Client: The target is the DNA polymerase III delta subunit C-terminal domain-containing protein from Anaeroglobus geminatus, possibly just one domain of it.

Its sequence is: MRTALNFLQDGNSVALDRAFFFFKTVTESEAPYAEWIAYSADFKDDESVDIMKWIAMILRDLLILRTHASRERLRLKQYTSRLRTFAPQWSEDAIMKGLQAIEEGMEGTARHVNIHLIWDYLCISFLQGRGDY

The starting binder is a nanobody: EVQLVESGGGLVQAGGSLRLSCAASGFTVSTSSMYWYRQAPGKEREWVAAIFFFGETEYADSVKGRFTISRDNSKNTVYLQMNSLKPEDTAVYYCNVIRYPRGSSYQKYWGQGTQVTVSS

The predicted pose of the binder on its target:
């Protein structure tokens, strides 16, 4: 049941870098939907699932940073500085909406929904959850 | 339709224990992130605990080590085991889920709450 611990053993994962780029894009880009959809156009199903898992882990750590500043409870301790650049821009409510969106995206992959439709959904859901869309 | 029903609150002496239940319907708790919040009189509602859809749990610093969130998928129920209770834990406790069924809309769902009163 505790599959999230396996994320910590992947270190320097391409999927983790892409997950951070997702956050950079939805937080900072002038055209976040168009930019992300172009960037993710070549992603395969397995790669996308890995990226979604890392997005969920980032959201979990942002919640920790937003509500209690205990660094020892972060899963992504080596990325604390990067997480702190996002934390003030992500409300508790936006984080929880993001977690729900990821859960639904992963359900979609289990039901064999087209991965590009899932990424469309996720990108729009994250933008709206932050109040940007 | 999503519903959340909390139960298990009551009056307990400091140092005691209670287990709260949140019975859910209209969605599956086993693959949902779910949260406990509490609200003391005159204060804002504050986050207490989370169980994430990927199975990990986290807690507010004020309750870590004393409270445990868990779920029973066969009963579609989330629990909050509260040990070593203190008077400052006195509050109405709420469970919460966000459902995001489509596109641009989300729905936040709260139970009715269950009162926990810890006497010294």
């Amino acid at each position: 049941m505790r599959t999230a611990l396996n994320f910590l053993q992947d270190g320097n994962s391409v999927a983790l870098d892409r997950a951070f780029f997702f956050f950079k894009t939805v937080t900072e880009s002038e055209a976040p939907y168009a930019e992300w959809i172009a960037y993710s156009a070549d992603f395969k199903d397995d790669e996308s699932v890995d990226i979604m898992k890392w997005i969920a882990m980032i959201l979990r750590d942002l919640l920790i940073l937003r509500t209690h500043a205990s660094r020892e409870r972060l899963r992504l301790k080596q990325y604390t500085s990067r997480l702190r650049t996002f934390a003030p821009q992500w409300s508790e409510d936006a984080i929880m909406k993001g977690l729900q969106a990821i859960e639904e995206g992963m359900e979609g992959t289990a039901r064999h929904v087209n991965i590009h439709l899932i990424w469309d959904y996720l990108c729009i859901s994250f933008l709206q959850g932050r109040g940007d869309y | 339709e999503v519903q959340l029903v909390e139960s298990g609150g009551g009056l307990v002496q400091a140092g005691g224990s209670l287990r709260l239940s949140c019975a859910a319907s209209g969605f599956t708790v086993s693959t949902s992130s779910m949260y406990w919040y509490r609200q003391a009189p005159g204060k804002e509602r504050e986050w207490v605990a989370a169980i994430f859809f990927f199975g990990e749990t986290e807690y507010a610093d004020s309750v870590k080590g004393r409270f445990t969130i868990s779920r029973d998928n066969s009963k579609n129920t989330v629990y909050l085991q509260m040990n070593s209770l203190k008077p400052e834990d006195t509050a109405v406790y709420y469970c919460n889920v966000i459902r995001y069924p489509r596109g641009s809309s989300y729905q936040k769902y709260w139970g009715q709450g269950t009162q926990v009163t810890v006497s010294s």

How does it sit?

Consultant: All structures and binding outcomes here are computed predictions, not experimental findings. Numbering is sequential along each chain, with no antibody scheme.

The nanobody lies across a mostly helical surface. In CDR2, its F52, F53 and F54 cover a patch including target A56, L63 and L99, while its E56, E58 and framework D61 form salt bridges among target R60, R73 and R75. Binder Y35 and Y37 meet target M96, and W47 meets target L63 and T67. CDR3 reaches target D93, K97 and Y121.

This design begins as the current lead, and only a variant that beats the current lead is carried forward.

Client: Which way does binding move with F52Y+E56Y?

Consultant: Sharply downward, by prediction. Binder F52 rests against target R60, L63 and L99, and binder E56 pairs with target R60 and R75. The variant adds a hydroxyl at one site, removes a charge at the other and has no reliable placement. Either mutation could be responsible.

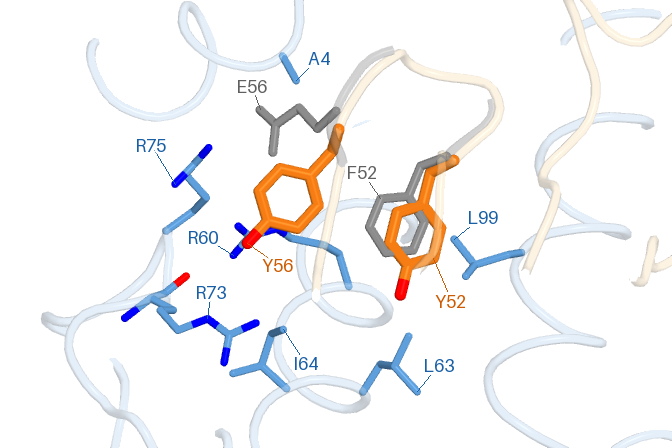
F52Y+E56Y laid onto the earlier pose near target R60, L63, R75 and L99, with old side chains gray, new ones orange and target residues blue. These views use one predicted model apiece and draw its polar contacts as dashes; the text counts only contacts that most of the models share.

Client: Is F52Y alone stronger or weaker?

Consultant: Much weaker in the model, again without a dependable pose, so this mutation suffices to do the damage. The site beside target L63 and L99 seems closely fitted to phenylalanine, with little tolerance for an added polar group.

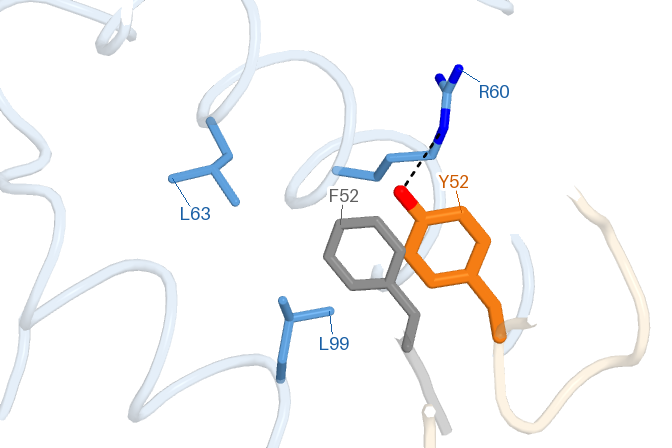
F52Y with target R60, L63 and L99.

Client: Would G55T strengthen the grip?

Consultant: No, predicted binding stays roughly where it is. This CDR2 glycine only grazes target R2, and threonine makes no lasting contact, so little is at stake. G55 stays.

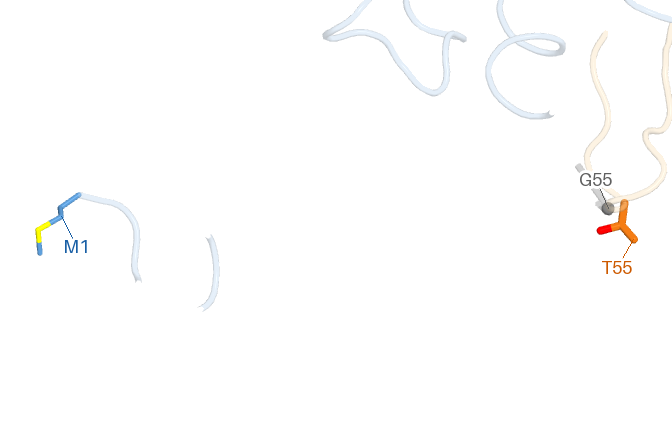
G55T with target M1.

Client: What is the expected outcome of F52L?

Consultant: Likely severely impaired, with no trustworthy pose. Leucine is hydrophobic but lacks the broad, flat ring that meets target R60, L63 and L99, which suggests that shape matters here as well as greasiness.

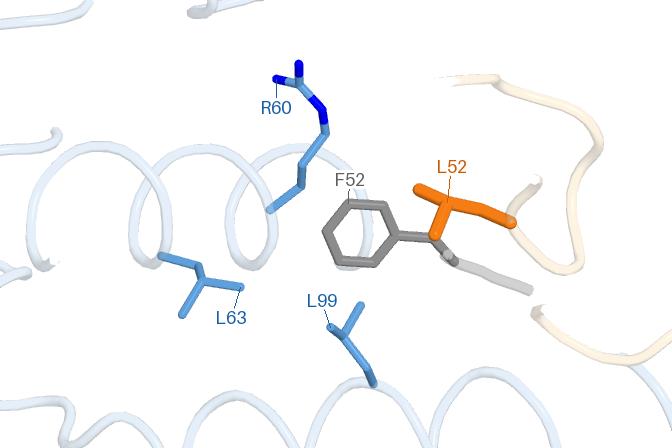
F52L with target R60, L63 and L99.

Client: Is the F53R variant a stronger binder?

Consultant: No, it is predicted to be far weaker. Binder F53 nestles among target A56, L99, I102, E103 and M106. Arginine might pair with that glutamate, but no convincing complex emerges, probably because the surroundings are too nonpolar for a charge.

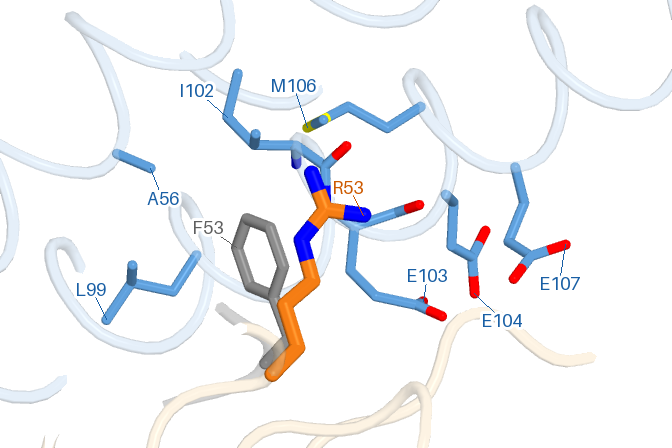
F53R laid onto the earlier pose, near target A56, L99, I102, E103 and M106.

Client: Suppose I claim F54P+Y100L beats the current lead. Do you agree?

Consultant: I disagree; it is modelled as much worse, and its placement is uncertain. Binder F54 leans on target A56 and R60, and binder Y100 on target Y121. Both rings go, and proline also constrains the CDR2 backbone, so the blame cannot be divided.

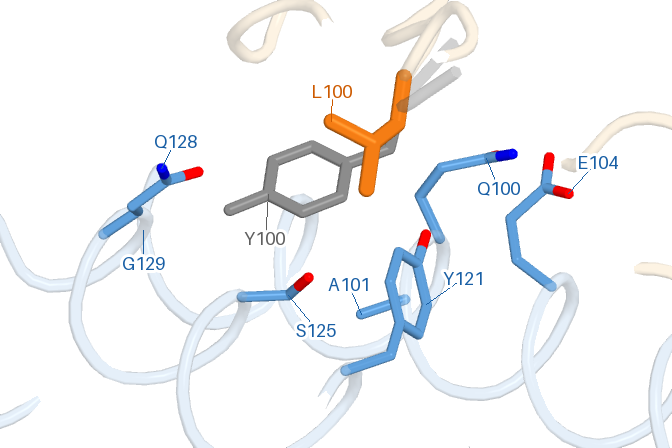
Y100L with target Q100, Y121, S125 and Q128.

Client: In which direction does E56D+Y59T take binding?

Consultant: Upward, in the prediction, and it becomes the current lead. Binder D56 keeps the salt bridges to target R60 and R75 on a shorter side chain. Binder T59 keeps the hydrogen bond to target R73, which uses the backbone and so needs no tyrosine. With the same partners throughout, the contacts explain neither the gain nor which mutation supplies it.

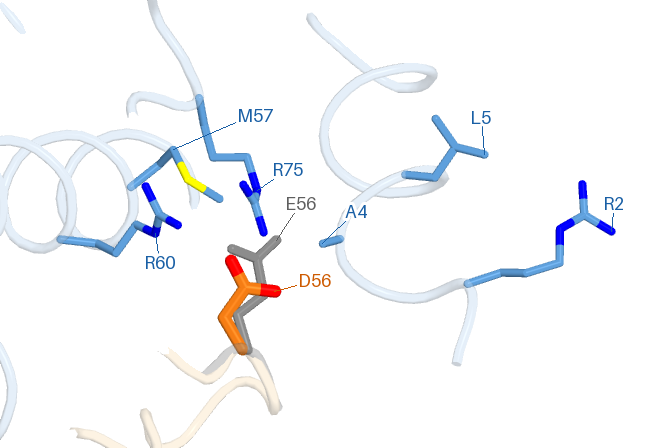
E56D with target M57, R60 and R75.

Client: Stronger or weaker for Y106F?

Consultant: Stronger, as computed, so it is carried forward. The CDR3 tyrosine lies against target K97; phenylalanine keeps that contact and adds target Q100, S125 and G129. Shedding the hydroxyl may let the ring settle closer. Binder R99 also gains a salt bridge to target E104, and binder Y100 a hydrogen bond to target Q128.

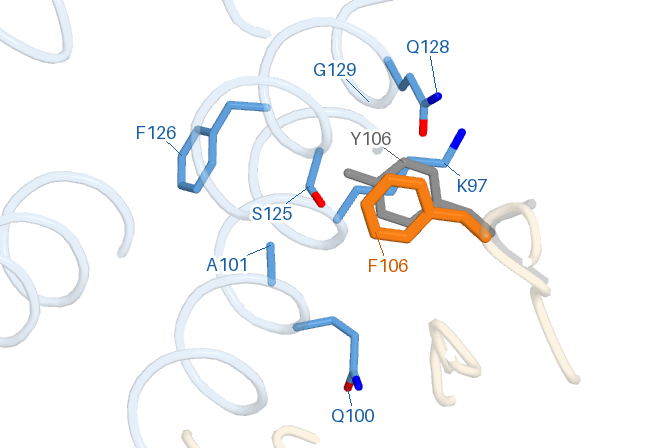
Y106F with target K97, Q100, S125 and G129.

Client: Would T57A tighten the hold?

Consultant: Yes, it is predicted to strengthen binding, and it joins the current lead. Neither side chain at this CDR2 position touches the target consistently, so contacts offer no explanation. An effect on the loop's shape is only a guess.

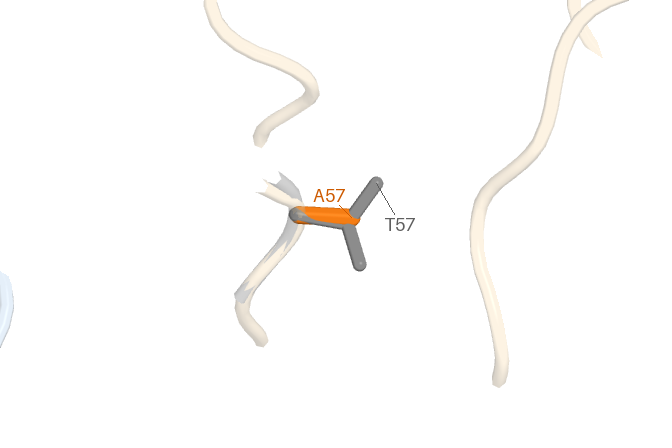
T57A, with no target residue close enough to be drawn.

Client: How should K108E compare with the current lead?

Consultant: Likely impaired. Binder K108 in CDR3 forms a salt bridge with target D93, and glutamate puts a negative charge there instead, presumably turning attraction into repulsion. A contact between binder W47 and target M96 also disappears.

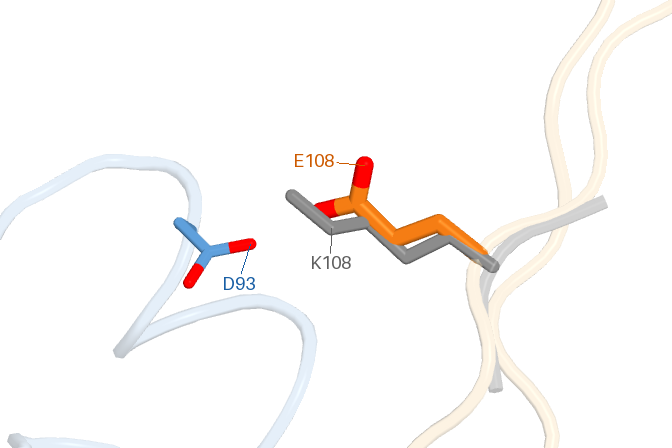
K108E with target D93.

Client: Does Q107E make a stronger binder?

Consultant: No, a far weaker one by prediction, with no settled pose. Binder Q107 has no persistent partner on the target, so lost contacts cannot account for this. The new charge might disturb CDR3.

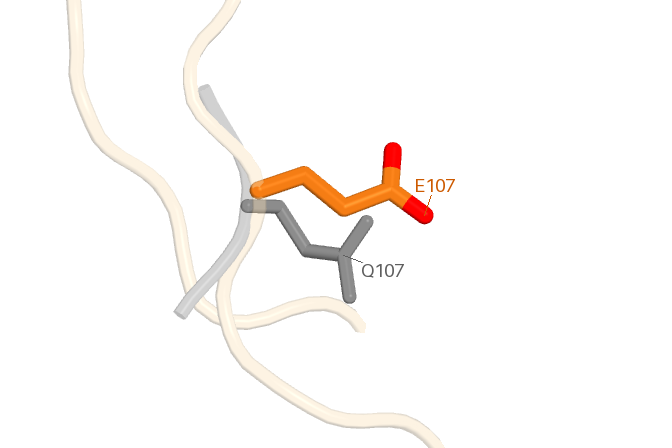
Q107E laid onto the earlier pose, with no target residue close enough to be drawn.

Client: Agree or disagree: R99T+S104P is the better binder?

Consultant: Disagree; it is expected to bind much worse. Binder R99 hydrogen-bonds to target Q100 and pairs with target E103 and E104, while binder S104 just brushes target Q128. Neither replacement holds a contact. The nanobody shifts, and its Y37, E58 and D61 lose contacts with target M96, R60 and R73, respectively. Losing the arginine is a plausible cause, but proline could also reshape CDR3.

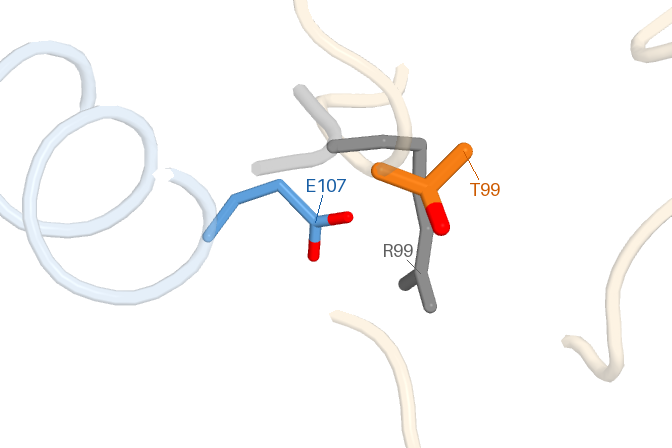
R99T near target E107, with the old binder laid onto the new pose.

Client: Where does I98W+Y100S send binding?

Consultant: Upward in the model, making it the current lead. Binder I98 touches target M96, K97 and Q100; the larger tryptophan spans target D93, M96 and K97. Binder S100 gives up the tyrosine's contacts with target Y121, S125 and Q128 and meets target Q100 instead, while binder W47 loses target M96. A broad ring beside a small residue may fit better, though neither mutation can be credited alone.

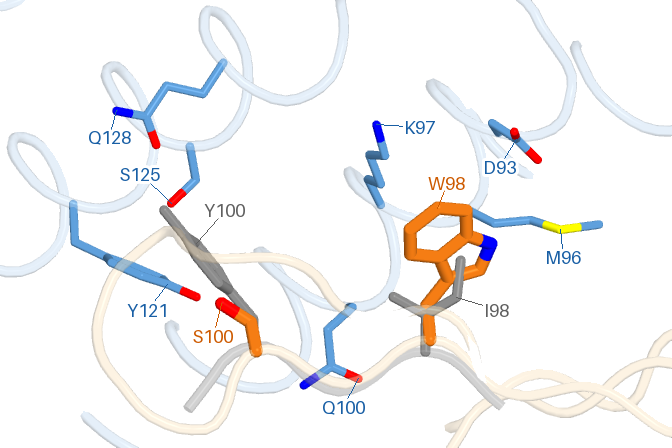
I98W+Y100S with target D93, M96, K97, Q100 and Y121.

Client: Which word fits F52A, stronger or weaker?

Consultant: Weaker, and greatly so in the prediction, with no credible docking. A methyl group cannot fill the space against target R60, L63 and L99. Together with tyrosine and leucine, this points to a need for phenylalanine's size, flatness and nonpolar edge.

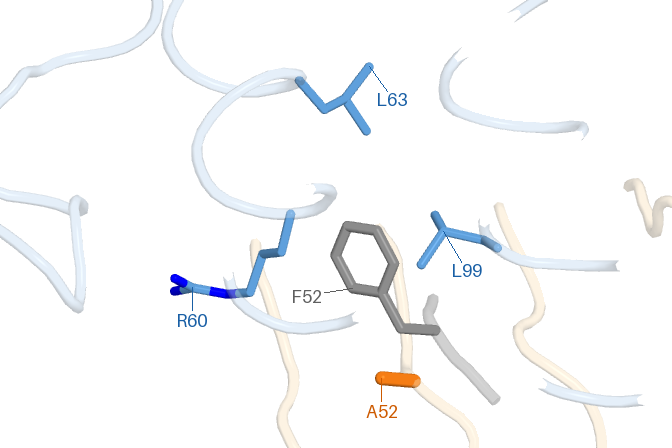
F52A with target R60, L63 and L99.

Client: Would T31F+F54R improve the grip?

Consultant: No, it weakens the predicted grip considerably. In CDR1, binder position 31 only skims target E103 with either residue. Binder R54 abandons the ring's contacts with target A56 and R60 and lies against target K53, another positive charge. Binder E58 also loses its close fit against target R60, although binder Y35 and W47 gain contacts with target L63 and I64, respectively. F54R looks the likelier cause, but no variant isolates it.

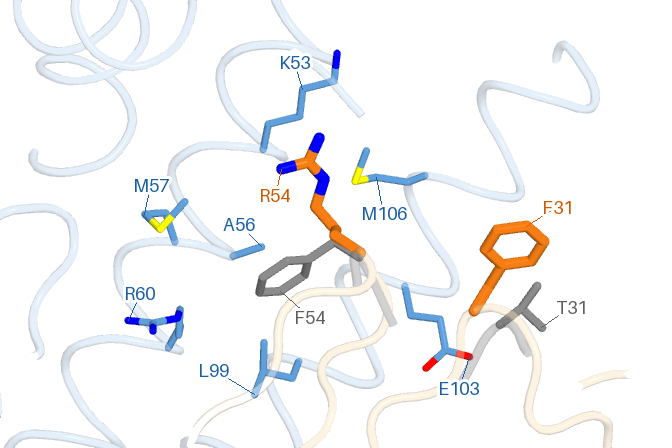
T31F+F54R with target K53, A56, R60 and E103.

Client: What do you expect from Y35D?

Consultant: Binding is likely badly impaired, and no pose is well supported. Binder Y35 lies over target M96. Aspartate removes the ring and brings a charge to a nonpolar spot, where shedding its water is probably costly.

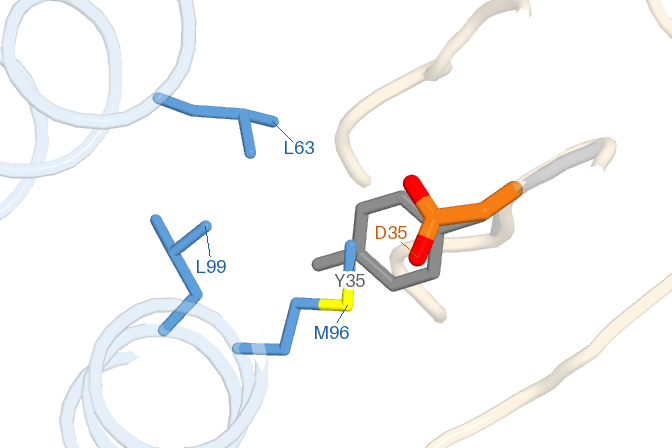
Y35D laid onto the earlier pose, near target L63, M96 and L99.

Client: Is the K108R variant stronger?

Consultant: No, it is predicted to bind about as well, so lysine stays. Arginine preserves the salt bridge to target D93, and a new hydrogen bond from binder S33 to target E103 brings no clear benefit. Set beside K108E, this suggests that positive charge is what counts.

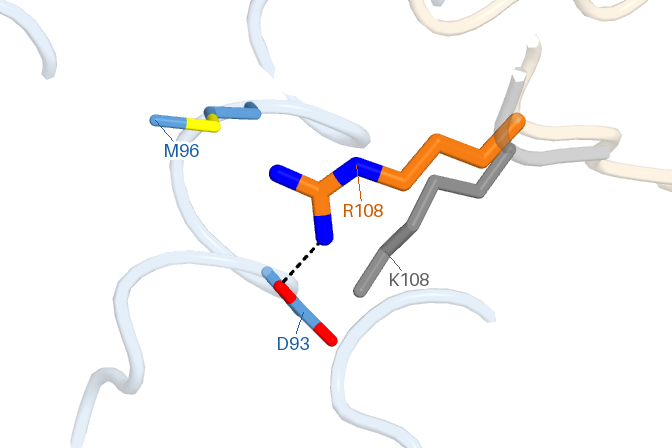
K108R with target D93 and M96.

Client: My claim is that A50L outdoes the current lead. Agreed?

Consultant: No, it is computed to bind far worse. Binder A50 in CDR2 hardly reaches target L63. Leucine makes fuller contact, and binder S32 gains a hydrogen bond to target E103, but binder W47 loses target L63 and binder Y37 loses target M96. The added bulk seems to crowd out existing contacts.

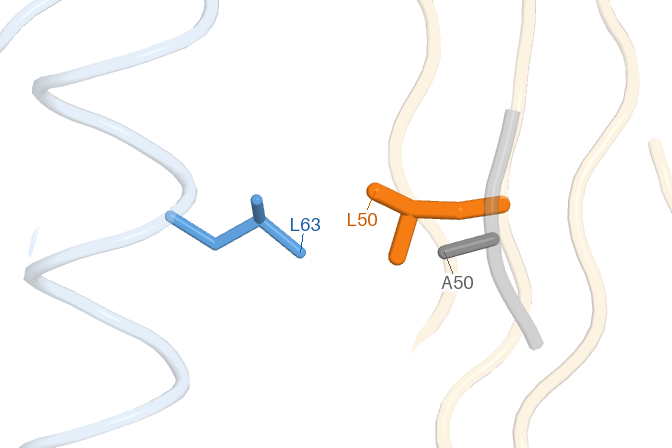
A50L with target L63.

Client: Which design is best overall?

Consultant: The one carrying E56D+T57A+Y59T+I98W+Y100S+Y106F. It is predicted to bind far better than the start, with a confidently modelled interface.

Its sequence is: EVQLVESGGGLVQAGGSLRLSCAASGFTVSTSSMYWYRQAPGKEREWVAAIFFFGDAETADSVKGRFTISRDNSKNTVYLQMNSLKPEDTAVYYCNVWRSPRGSSFQKYWGQGTQVTVSS

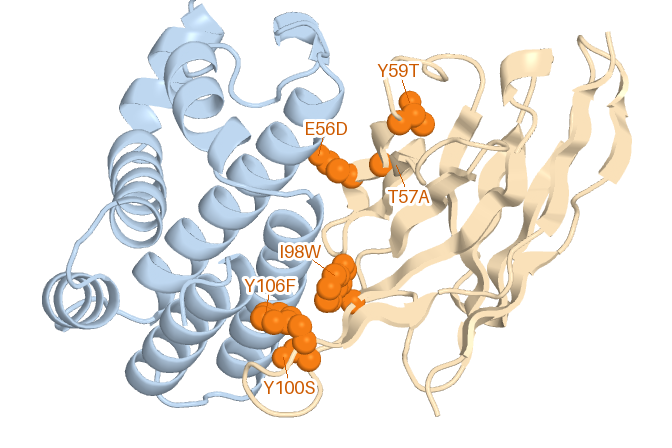
The final complex, with the target pale blue, the binder pale orange and side chains that differ from the start as orange spheres.

Client: So what does this target want from a binder?

Consultant: The predictions favor an aromatic core, with phenylalanine at binder 52 and 53 against the patch around target L63, L99 and I102. They also support tyrosine at binder 35 over target M96 and, less directly, phenylalanine at binder 54 and a small residue at binder 50.

Around that core, the favored design matches charges. Acidic binder 56, 58 and 61 face target R60, R73 and R75, lysine or arginine at binder 108 faces target D93, and binder R99 faces target E103. In CDR3, the models prefer F106 and the pairing of W98 with S100, with the rings meeting target K97 and its neighbors. Binder A57 and the D56 and T59 pair are also favored, for reasons the contacts leave unclear.

The predictions argue against charges in the aromatic core, a hydroxyl or smaller side chain at binder 52, bulk at binder 50 and glutamate at binder 107 or 108. Both proline-containing variants also fare poorly, though each carries a second mutation.